Biochemist: The target is a DUF1064 domain-containing protein from Burkholderiaceae, and the binder is a nanobody.
Target: ERDRWIELSRQLAAGEISDLERQVVFVLAESVVIDGRKKPALRYIADFVYERDGNTVIEDVKGMVTREYRIKRHLMAVRGLQIVEIK
Starting nanobody: EVQLVESGGGLVQPGGSLRLSCAASGFTFSGSTMSWVRQAPGKGLEWVSYIDPGGVSTNYADSVKGRFTISRDNSKNTLYLQMNSLRAEDTASYYCARVRPGTGKILVWGQGTLVTVSS

Predicted structure:
Amino acid sequence: ERDRWIELSRQLAAGEISDLERQVVFVLAESVVIDGRKKPALRYIADFVYERDGNTVIEDVKGMVTREYRIKRHLMAVRGLQIVEIK
Amino acid sequence: EVQLVESGGGLVQPGGSLRLSCAASGFTFSGSTMSWVRQAPGKGLEWVSYIDPGGVSTNYADSVKGRFTISRDNSKNTLYLQMNSLRAEDTASYYCARVRPGTGKILVWGQGTLVTVSS
Repeated sequence: ERDRWIELSRQLAAGEISDLERQVVFVLAESVVIDGRKKPALRYIADFVYERDGNTVIEDVKGMVTREYRIKRHLMAVRGLQIVEIK
Repeated sequence: EVQLVESGGGLVQPGGSLRLSCAASGFTFSGSTMSWVRQAPGKGLEWVSYIDPGGVSTNYADSVKGRFTISRDNSKNTLYLQMNSLRAEDTASYYCARVRPGTGKILVWGQGTLVTVSS
């Protein structure tokens, strides 16, 4: 994560990317009542989001791919939002 | 060059319908989250609706929910807004926008098309 942040910051300063943001929240499903109890919205938090050559890039720096992440990645893909996974 | 060109505005009676179109070029439309925003005379910008690249995830401002429908045709690089049951308070310039997914930050917007709802 730190190494990727440093590299992206360098690219931003060089004008190769724009509008760099960290820890960007995507709501995948709204809050809902289940068995009389309100359950919070389901969220995916991307490590980095930025613009490159007219495209929005969504990055996730992962050491381990959990089952929870695979579900969220699937839900993002259903919306047409692809995640670039950085090791 | 990035361009967003809106069309379909005009004068319509209360209760009427209009369909706005937005022709997009100079960026990857099929991978972009798109939005409609509007500005009533003498007022600030009001967000109206967004649609994700896949076309199934949409959302609307409460003021237009149930009356307006956002859609897209990725093969034609075109965004649409179907506006039904129009009211005088819908009078505004309507802008097509490319927005940041997640936050809704406007990255690019067009010149707008005027919709006037009047008797």
Numbering runs sequentially along each chain. Where do the two meet?

Structural biologist: On the target, the site joins a helix end (Ala77, Val78, Arg79), strand residues including Val24, Phe26, Val49, Glu51, Asn55 and Thr56, and loop residues such as Asp19, Glu21, Gly54, Gly80 and Leu81. Structures and binding effects alike are computed here, not measured. In the starting model, the nanobody's CDR2 faces Arg79, with Asp52 forming a salt bridge to it. CDR3 brings Arg98, Arg100 and Lys105 to the target's acidic Asp19, Glu21 and Glu51, while Pro101 rests on Phe26, Thr56 and Leu81. In CDR1, Thr28 hydrogen-bonds to Asn55.

Biochemist: Take the first mutant: asparagine in place of Gly54 and valine in place of Ser57, both in CDR2.

Structural biologist: It is superior to the starting design by the score, so both edits enter the baseline. Gly54 shares a backbone hydrogen bond with the target's Arg79. Asn54 keeps that and adds a side-chain hydrogen bond to the backbone of Val78, plus contact with Arg79 and Gly80. Ser57 only grazes Arg79, whereas Val57 lies against it. The likely gain is extra side-chain contact, though the edits came together.

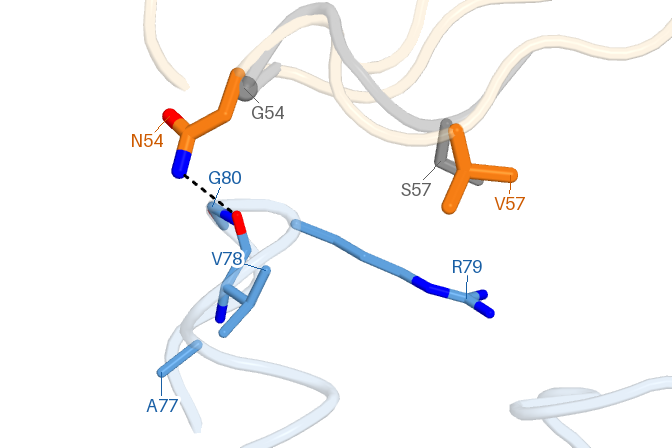
Asparagine in place of Gly54 and valine in place of Ser57, near the target's Ala77, Val78, Arg79 and Gly80; old side chains are gray, new ones orange and target residues blue. Here and below, any dashes link polar atoms that lie close in one sampled model; the text follows the consensus of the predictions, so the two can differ.

Biochemist: Next, alanine in place of Thr33, tyrosine in place of Val57 and histidine in place of Arg100.

Structural biologist: This mutant is inferior by the score, and the baseline stands. Arg100 makes salt bridges with the target's Glu21 and Glu51; His100 keeps only contact with Glu21 and Val49. Tyr57 still covers Arg79, but Asn54 loses its backbone bond there. Ala33 gives up a marginal touch on Leu81. Weaker charge pairing by histidine may contribute.

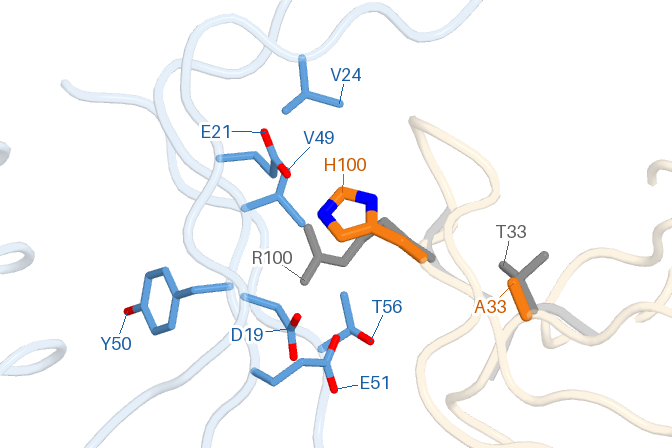
Histidine in place of Arg100 and alanine in place of Thr33, with the target's Asp19, Glu21, Val24, Val49, Tyr50, Glu51 and Thr56.

Biochemist: What about lysine in place of Arg98 with asparagine in place of Arg100?

Structural biologist: By the score this one is superior, and both edits are carried forward. Lys98 keeps the salt bridge with the target's Glu51 and trades a hydrogen bond to Thr56 for one to the backbone of Gly54. Asn100 drops both of Arg100's salt bridges and merely brushes Glu21, Val24 and Val49. The contacts don't explain the improvement: on paper, position 100 has lost a great deal.

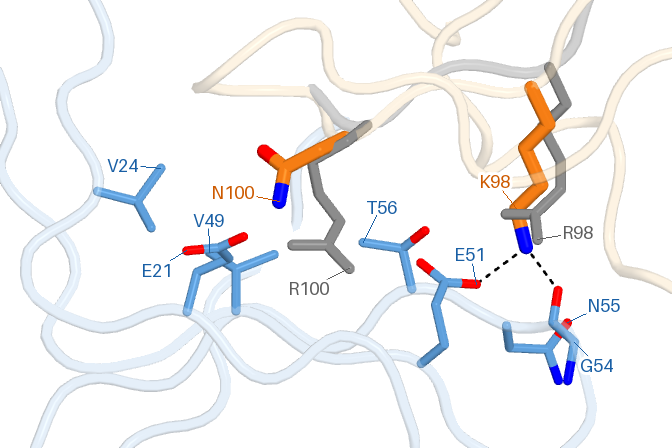
Asparagine in place of Arg100 and lysine in place of Arg98, with the target's Glu21, Val24, Val49, Glu51, Gly54, Asn55 and Thr56.

Biochemist: Now threonine in place of Tyr50 and valine in place of Lys98.

Structural biologist: Far inferior by the score, so neither edit is kept. In the baseline, Tyr50 hydrogen-bonds to the target's Arg79 and Lys98 pairs with Glu51. The model cannot place either replacement reliably, so there are no new contacts to interpret. Valine has no charge to offer Glu51, which may be part of the problem.

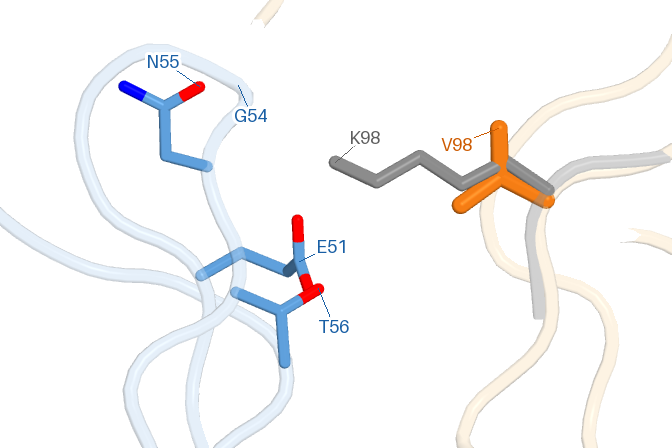
Valine in place of Lys98, laid onto the earlier design's pose, with the target's Glu51, Gly54, Asn55 and Thr56.

Biochemist: Position 50 again: glutamate in place of Tyr50, with arginine in place of Lys105.

Structural biologist: The score puts it below the baseline, which is unchanged. Glu50 finds no lasting partner on the target, so Tyr50's hydrogen bond to Arg79 is gone. Arg105 still pairs with Glu21 but no longer with Asp19, and Val56 comes away from Val78. The lost contacts are a plausible cause, but the two edits can't be separated.

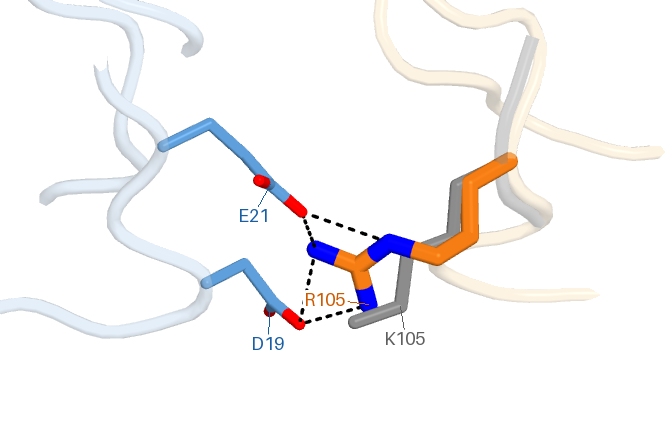
Arginine in place of Lys105, with the target's Asp19 and Glu21.

Biochemist: Turning to CDR1: serine in place of Phe27, alanine in place of Thr28 and alanine in place of Thr33.

Structural biologist: This mutant is superior by the score, and all three edits join the baseline. Ser27 still touches the target's Gly54. Ala28 loses Thr28's hydrogen bonds to Asn55, and Ala33 has no lasting contact. Elsewhere, Val56 gains contact with Arg79 while Tyr50 loses its hydrogen bond to it. That balance doesn't account for the gain, and nothing shows which edit matters.

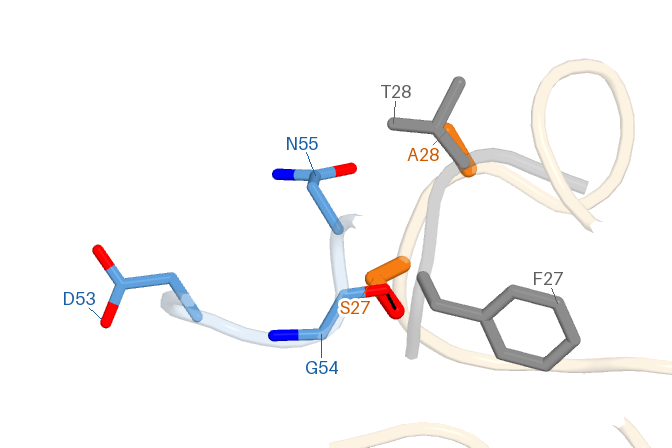
Serine in place of Phe27 and alanine in place of Thr28, with the target's Asp53, Gly54 and Asn55.

Biochemist: Then proline in place of Lys105 and isoleucine in place of Leu107, in CDR3.

Structural biologist: It is far inferior by the score; the baseline holds. Lys105 sits at the edge of the target's Asp19 and Glu21, and Leu107 lies against Asp19 and Glu51. Neither new residue has a trustworthy position in the model. Proline removes a positive charge near two acids, one possible reason.

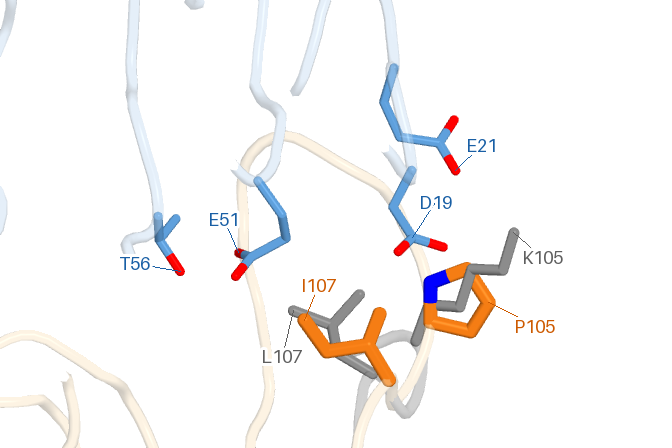
Proline in place of Lys105 and isoleucine in place of Leu107, laid onto the earlier design's pose, with the target's Asp19, Glu21, Glu51 and Thr56.

Biochemist: Consider glutamine in place of Asn54 and serine in place of Gly102.

Structural biologist: The score rates this mutant far inferior, and the edits are dropped. Gln54 retains the backbone bond to the target's Arg79 and the contact with Arg79 and Gly80, but loses the side-chain hydrogen bond to Val78's backbone. Ser102 actually gains a hydrogen bond to the backbone of Val25 and contact with Phe26. Glutamine's extra length may suit this spot less well than asparagine.

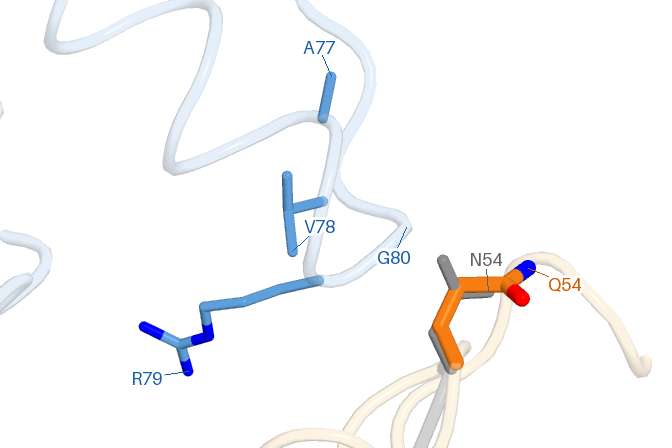
Glutamine in place of Asn54, with the target's Ala77, Val78, Arg79 and Gly80.

Biochemist: And glycine in place of Asn54, together with arginine in place of Lys98?

Structural biologist: Far inferior by the score, leaving the baseline as it was. Gly54 keeps only its backbone bond to the target's Arg79. Arg98 still pairs with Glu51 but binds Thr56 instead of Gly54's backbone. Val56 also loses Arg79. Having no side chain at position 54 probably hurts, though the arginine may share the blame.

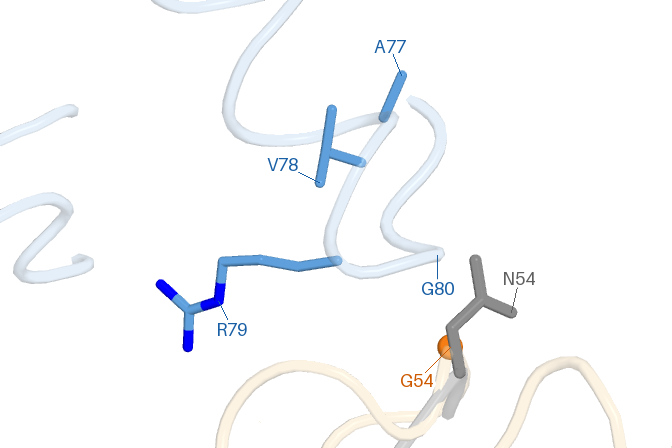
Glycine in place of Asn54, with the target's Ala77, Val78, Arg79 and Gly80.

Biochemist: Glycine in place of Asn54 once more, now with isoleucine in place of Val56 and methionine in place of Val57.

Structural biologist: Inferior by the score, so the baseline is kept. Gly54 again retains just the backbone bond. Ile56 grazes the target's Val78 and loses Arg79, which Met57 also scarcely reaches. All three positions lose contact, a reasonable explanation for the drop as a whole.

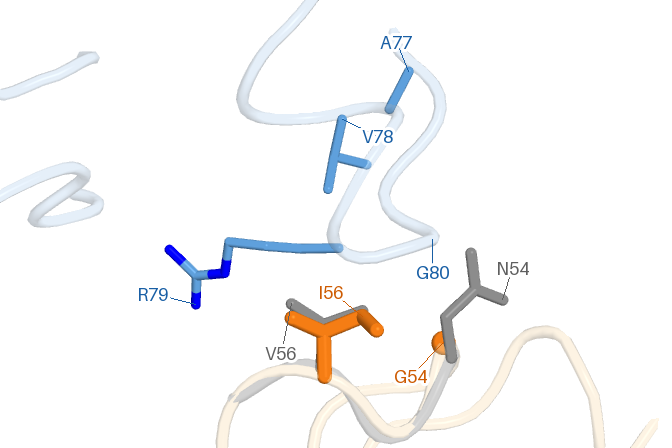
Glycine in place of Asn54 and isoleucine in place of Val56, with the target's Ala77, Val78, Arg79 and Gly80.

Biochemist: Suppose both CDR3 arginines return: arginine in place of Lys98 and arginine in place of Asn100.

Structural biologist: That mutant is far inferior by the score, and the baseline stays put. Arg100 regains its salt bridges with the target's Glu21 and Glu51, and Arg98 keeps its own with Glu51. Yet Asn54 loses its backbone bond to Arg79, and Val56 releases both Val78 and Arg79. Added charge pairs in CDR3 evidently don't guarantee a better prediction.

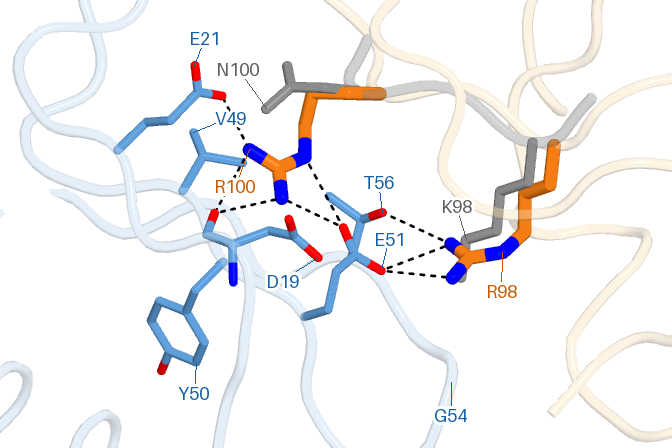
Arginine in place of Asn100 and of Lys98, with the target's Asp19, Glu21, Val49, Tyr50, Glu51, Gly54 and Thr56.

Biochemist: Try tyrosine in place of Asn100 and asparagine in place of Lys105.

Structural biologist: By the score it falls far below the baseline, which remains. Asn100 and Lys105 both make only light contact before the change, and the model can't settle either replacement. Tyrosine's bulk may be hard to fit at position 100, but asparagine also removes the charge at 105.

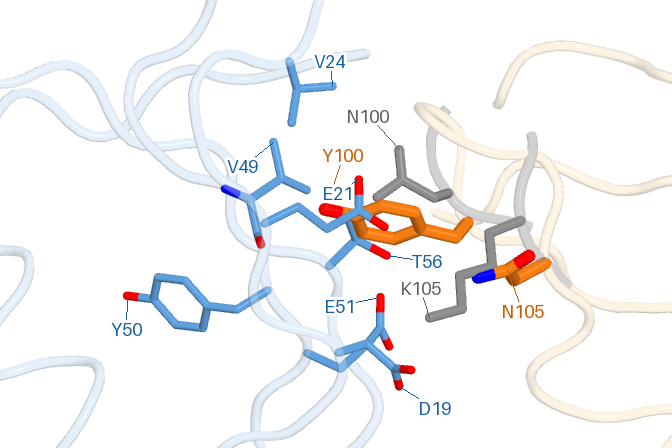
Tyrosine in place of Asn100 and asparagine in place of Lys105, with the target's Asp19, Glu21, Val24, Val49, Tyr50, Glu51 and Thr56.

Biochemist: Next, phenylalanine in place of Ser27 and arginine in place of Asn100.

Structural biologist: The mutant is inferior by the score; neither edit is adopted. Phe27 touches the target's Gly54 just as Ser27 does. Arg100 recovers the salt bridges with Glu21 and Glu51, while Val56 loses Arg79. The contacts gained outnumber those lost, so they don't explain the result.

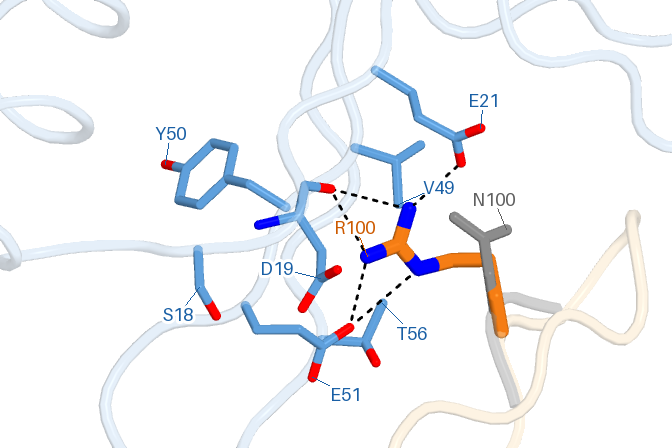
Arginine in place of Asn100, with the target's Ser18, Asp19, Glu21, Val49, Tyr50, Glu51 and Thr56.

Biochemist: How about glutamine in place of Ser27 and leucine in place of Pro53?

Structural biologist: It is far inferior by the score, and the baseline is untouched. Gln27 adds contact with the target's Asp53, but Leu53 keeps Leu81 and loses Gly80. Nearby, Asn54's backbone bond to Arg79 disappears, as do Val56's contacts. Leucine is more flexible than proline, which may unsettle this stretch of CDR2.

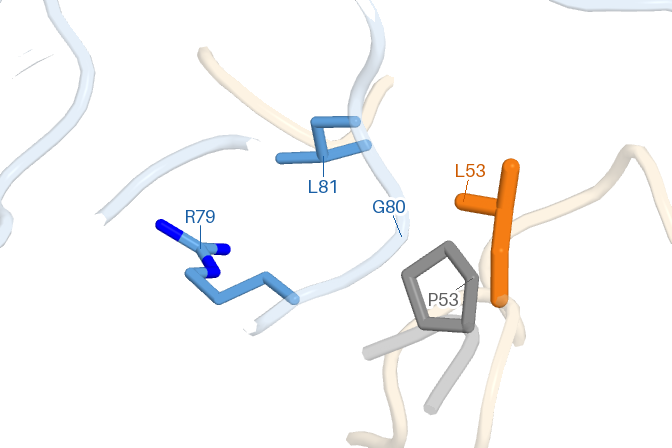
Leucine in place of Pro53, with the target's Arg79, Gly80 and Leu81.

Biochemist: Now glutamate in place of Asp52, asparagine in place of Pro53 and glutamine in place of Pro101.

Structural biologist: Far inferior by the score, so all three are discarded. Asp52 has its salt bridge with the target's Arg79, Pro53 covers Gly80 and Leu81, and Pro101 covers Phe26, Thr56 and Leu81. None of the replacements is placed with confidence. Glutamate keeps the charge but is longer, so size may matter at 52.

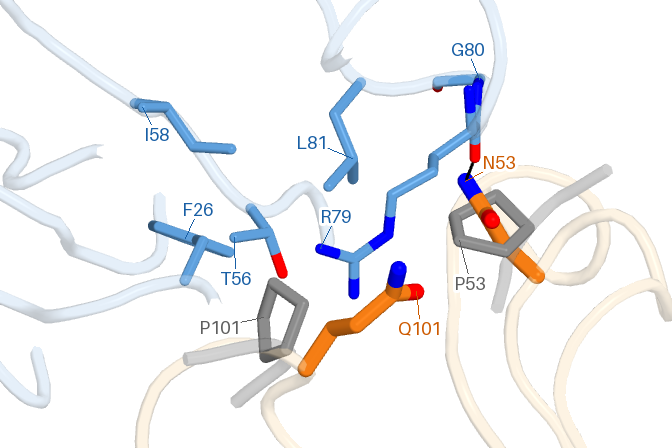
Glutamine in place of Pro101 and asparagine in place of Pro53, with the target's Phe26, Thr56, Ile58, Arg79, Gly80 and Leu81.

Biochemist: Both prolines again, with valine in place of Pro53 and isoleucine in place of Pro101.

Structural biologist: This too is far inferior by the score, and the baseline persists. The new side chains are nonpolar, like proline, but the model gives neither a dependable position against the target's Gly80, Leu81, Phe26 or Thr56. Greasy character alone seems insufficient; proline's rigidity may count.

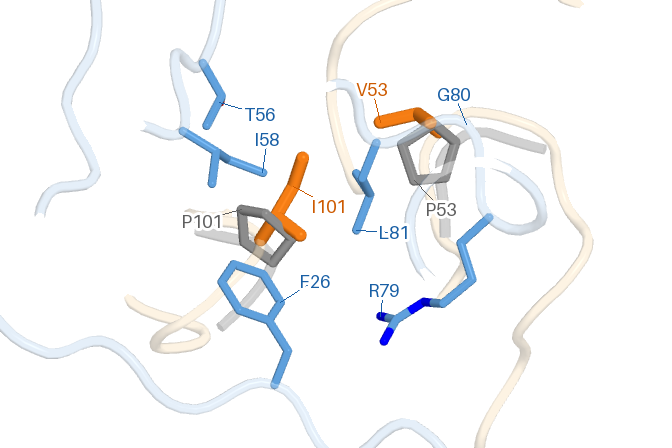
Isoleucine in place of Pro101 and valine in place of Pro53, with the target's Phe26, Thr56, Ile58, Arg79, Gly80 and Leu81.

Biochemist: Finally for this set, glycine in place of Ala28, alanine in place of Val57 and arginine in place of Asn100.

Structural biologist: Far inferior by the score, and no edit is retained. Gly28 and Ala57 make only slight contact, Ala57 with the target's Arg79. Arg100 regains Glu21 and Glu51, but Pro53 loses Gly80, Asn54 loses its backbone bond to Arg79, and Val56 loses Val78. Alanine's smaller side chain probably covers Arg79 less well than valine.

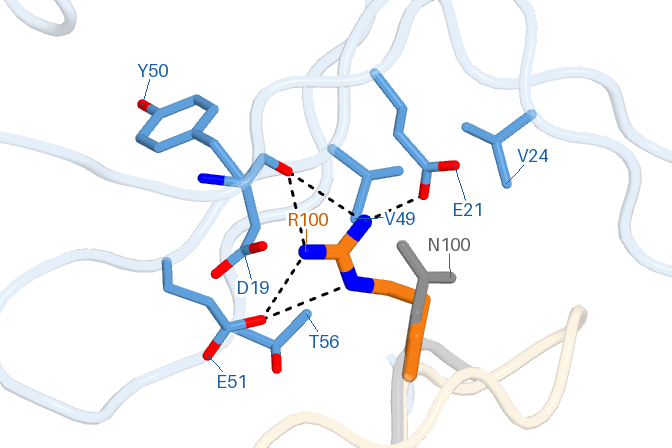
Arginine in place of Asn100, with the target's Asp19, Glu21, Val24, Val49, Tyr50, Glu51 and Thr56.

Biochemist: Which design finishes best?

Structural biologist: The mutant with Ser27, Ala28 and Ala33, which also carries Asn54, Val57, Lys98 and Asn100. It is far superior to the starting design by the score, with moderate confidence in its modelled interface.
Final nanobody: EVQLVESGGGLVQPGGSLRLSCAASGSAFSGSAMSWVRQAPGKGLEWVSYIDPNGVVTNYADSVKGRFTISRDNSKNTLYLQMNSLRAEDTASYYCAKVNPGTGKILVWGQGTLVTVSS

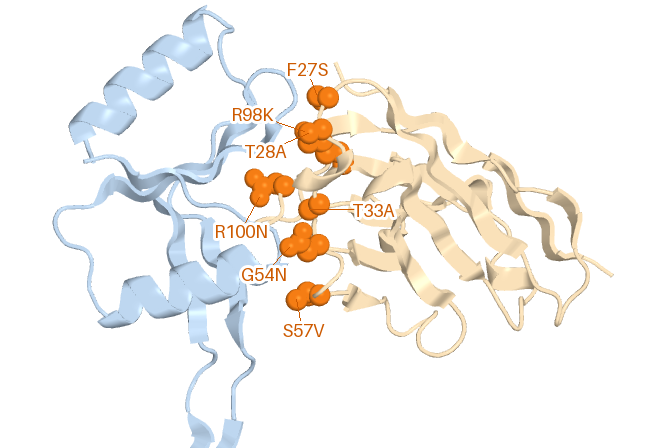
The whole final complex, target pale blue and nanobody pale orange, with side chains that differ from the start shown as orange spheres.

Biochemist: So what does this target want from a binder?

Structural biologist: Around the target's Arg79, the predictions favor Asp52 for charge, Asn54 for its hydrogen bonds to Val78 and Arg79, and compact valines at 56 and 57. Glycine or glutamine at 54 always appears in losing mutants, as do tyrosine, methionine and alanine at 57. Pro53 and Pro101 cover the patch around Leu81 and Phe26; every replacement tried, polar or greasy, sits in a far inferior mutant.

Facing Glu51, a positive charge at 98 is favored, with lysine ahead of arginine. At 100, small, uncharged asparagine is preferred: arginine loses each time it returns, despite its salt bridges, and histidine and tyrosine do no better. Keep Lys105 near Asp19 and Glu21, and Leu107 beside Asp19 and Glu51. In CDR1, small residues at 27 and 28 are favored as a group, while Ala33 appears in both a winner and a loser.

Since every mutant combines edits, these are leanings for single positions, not proofs. The broader lesson is to avoid judging a design by its number of salt bridges, and to protect the CDR2 contacts with Arg79 when changing anything else.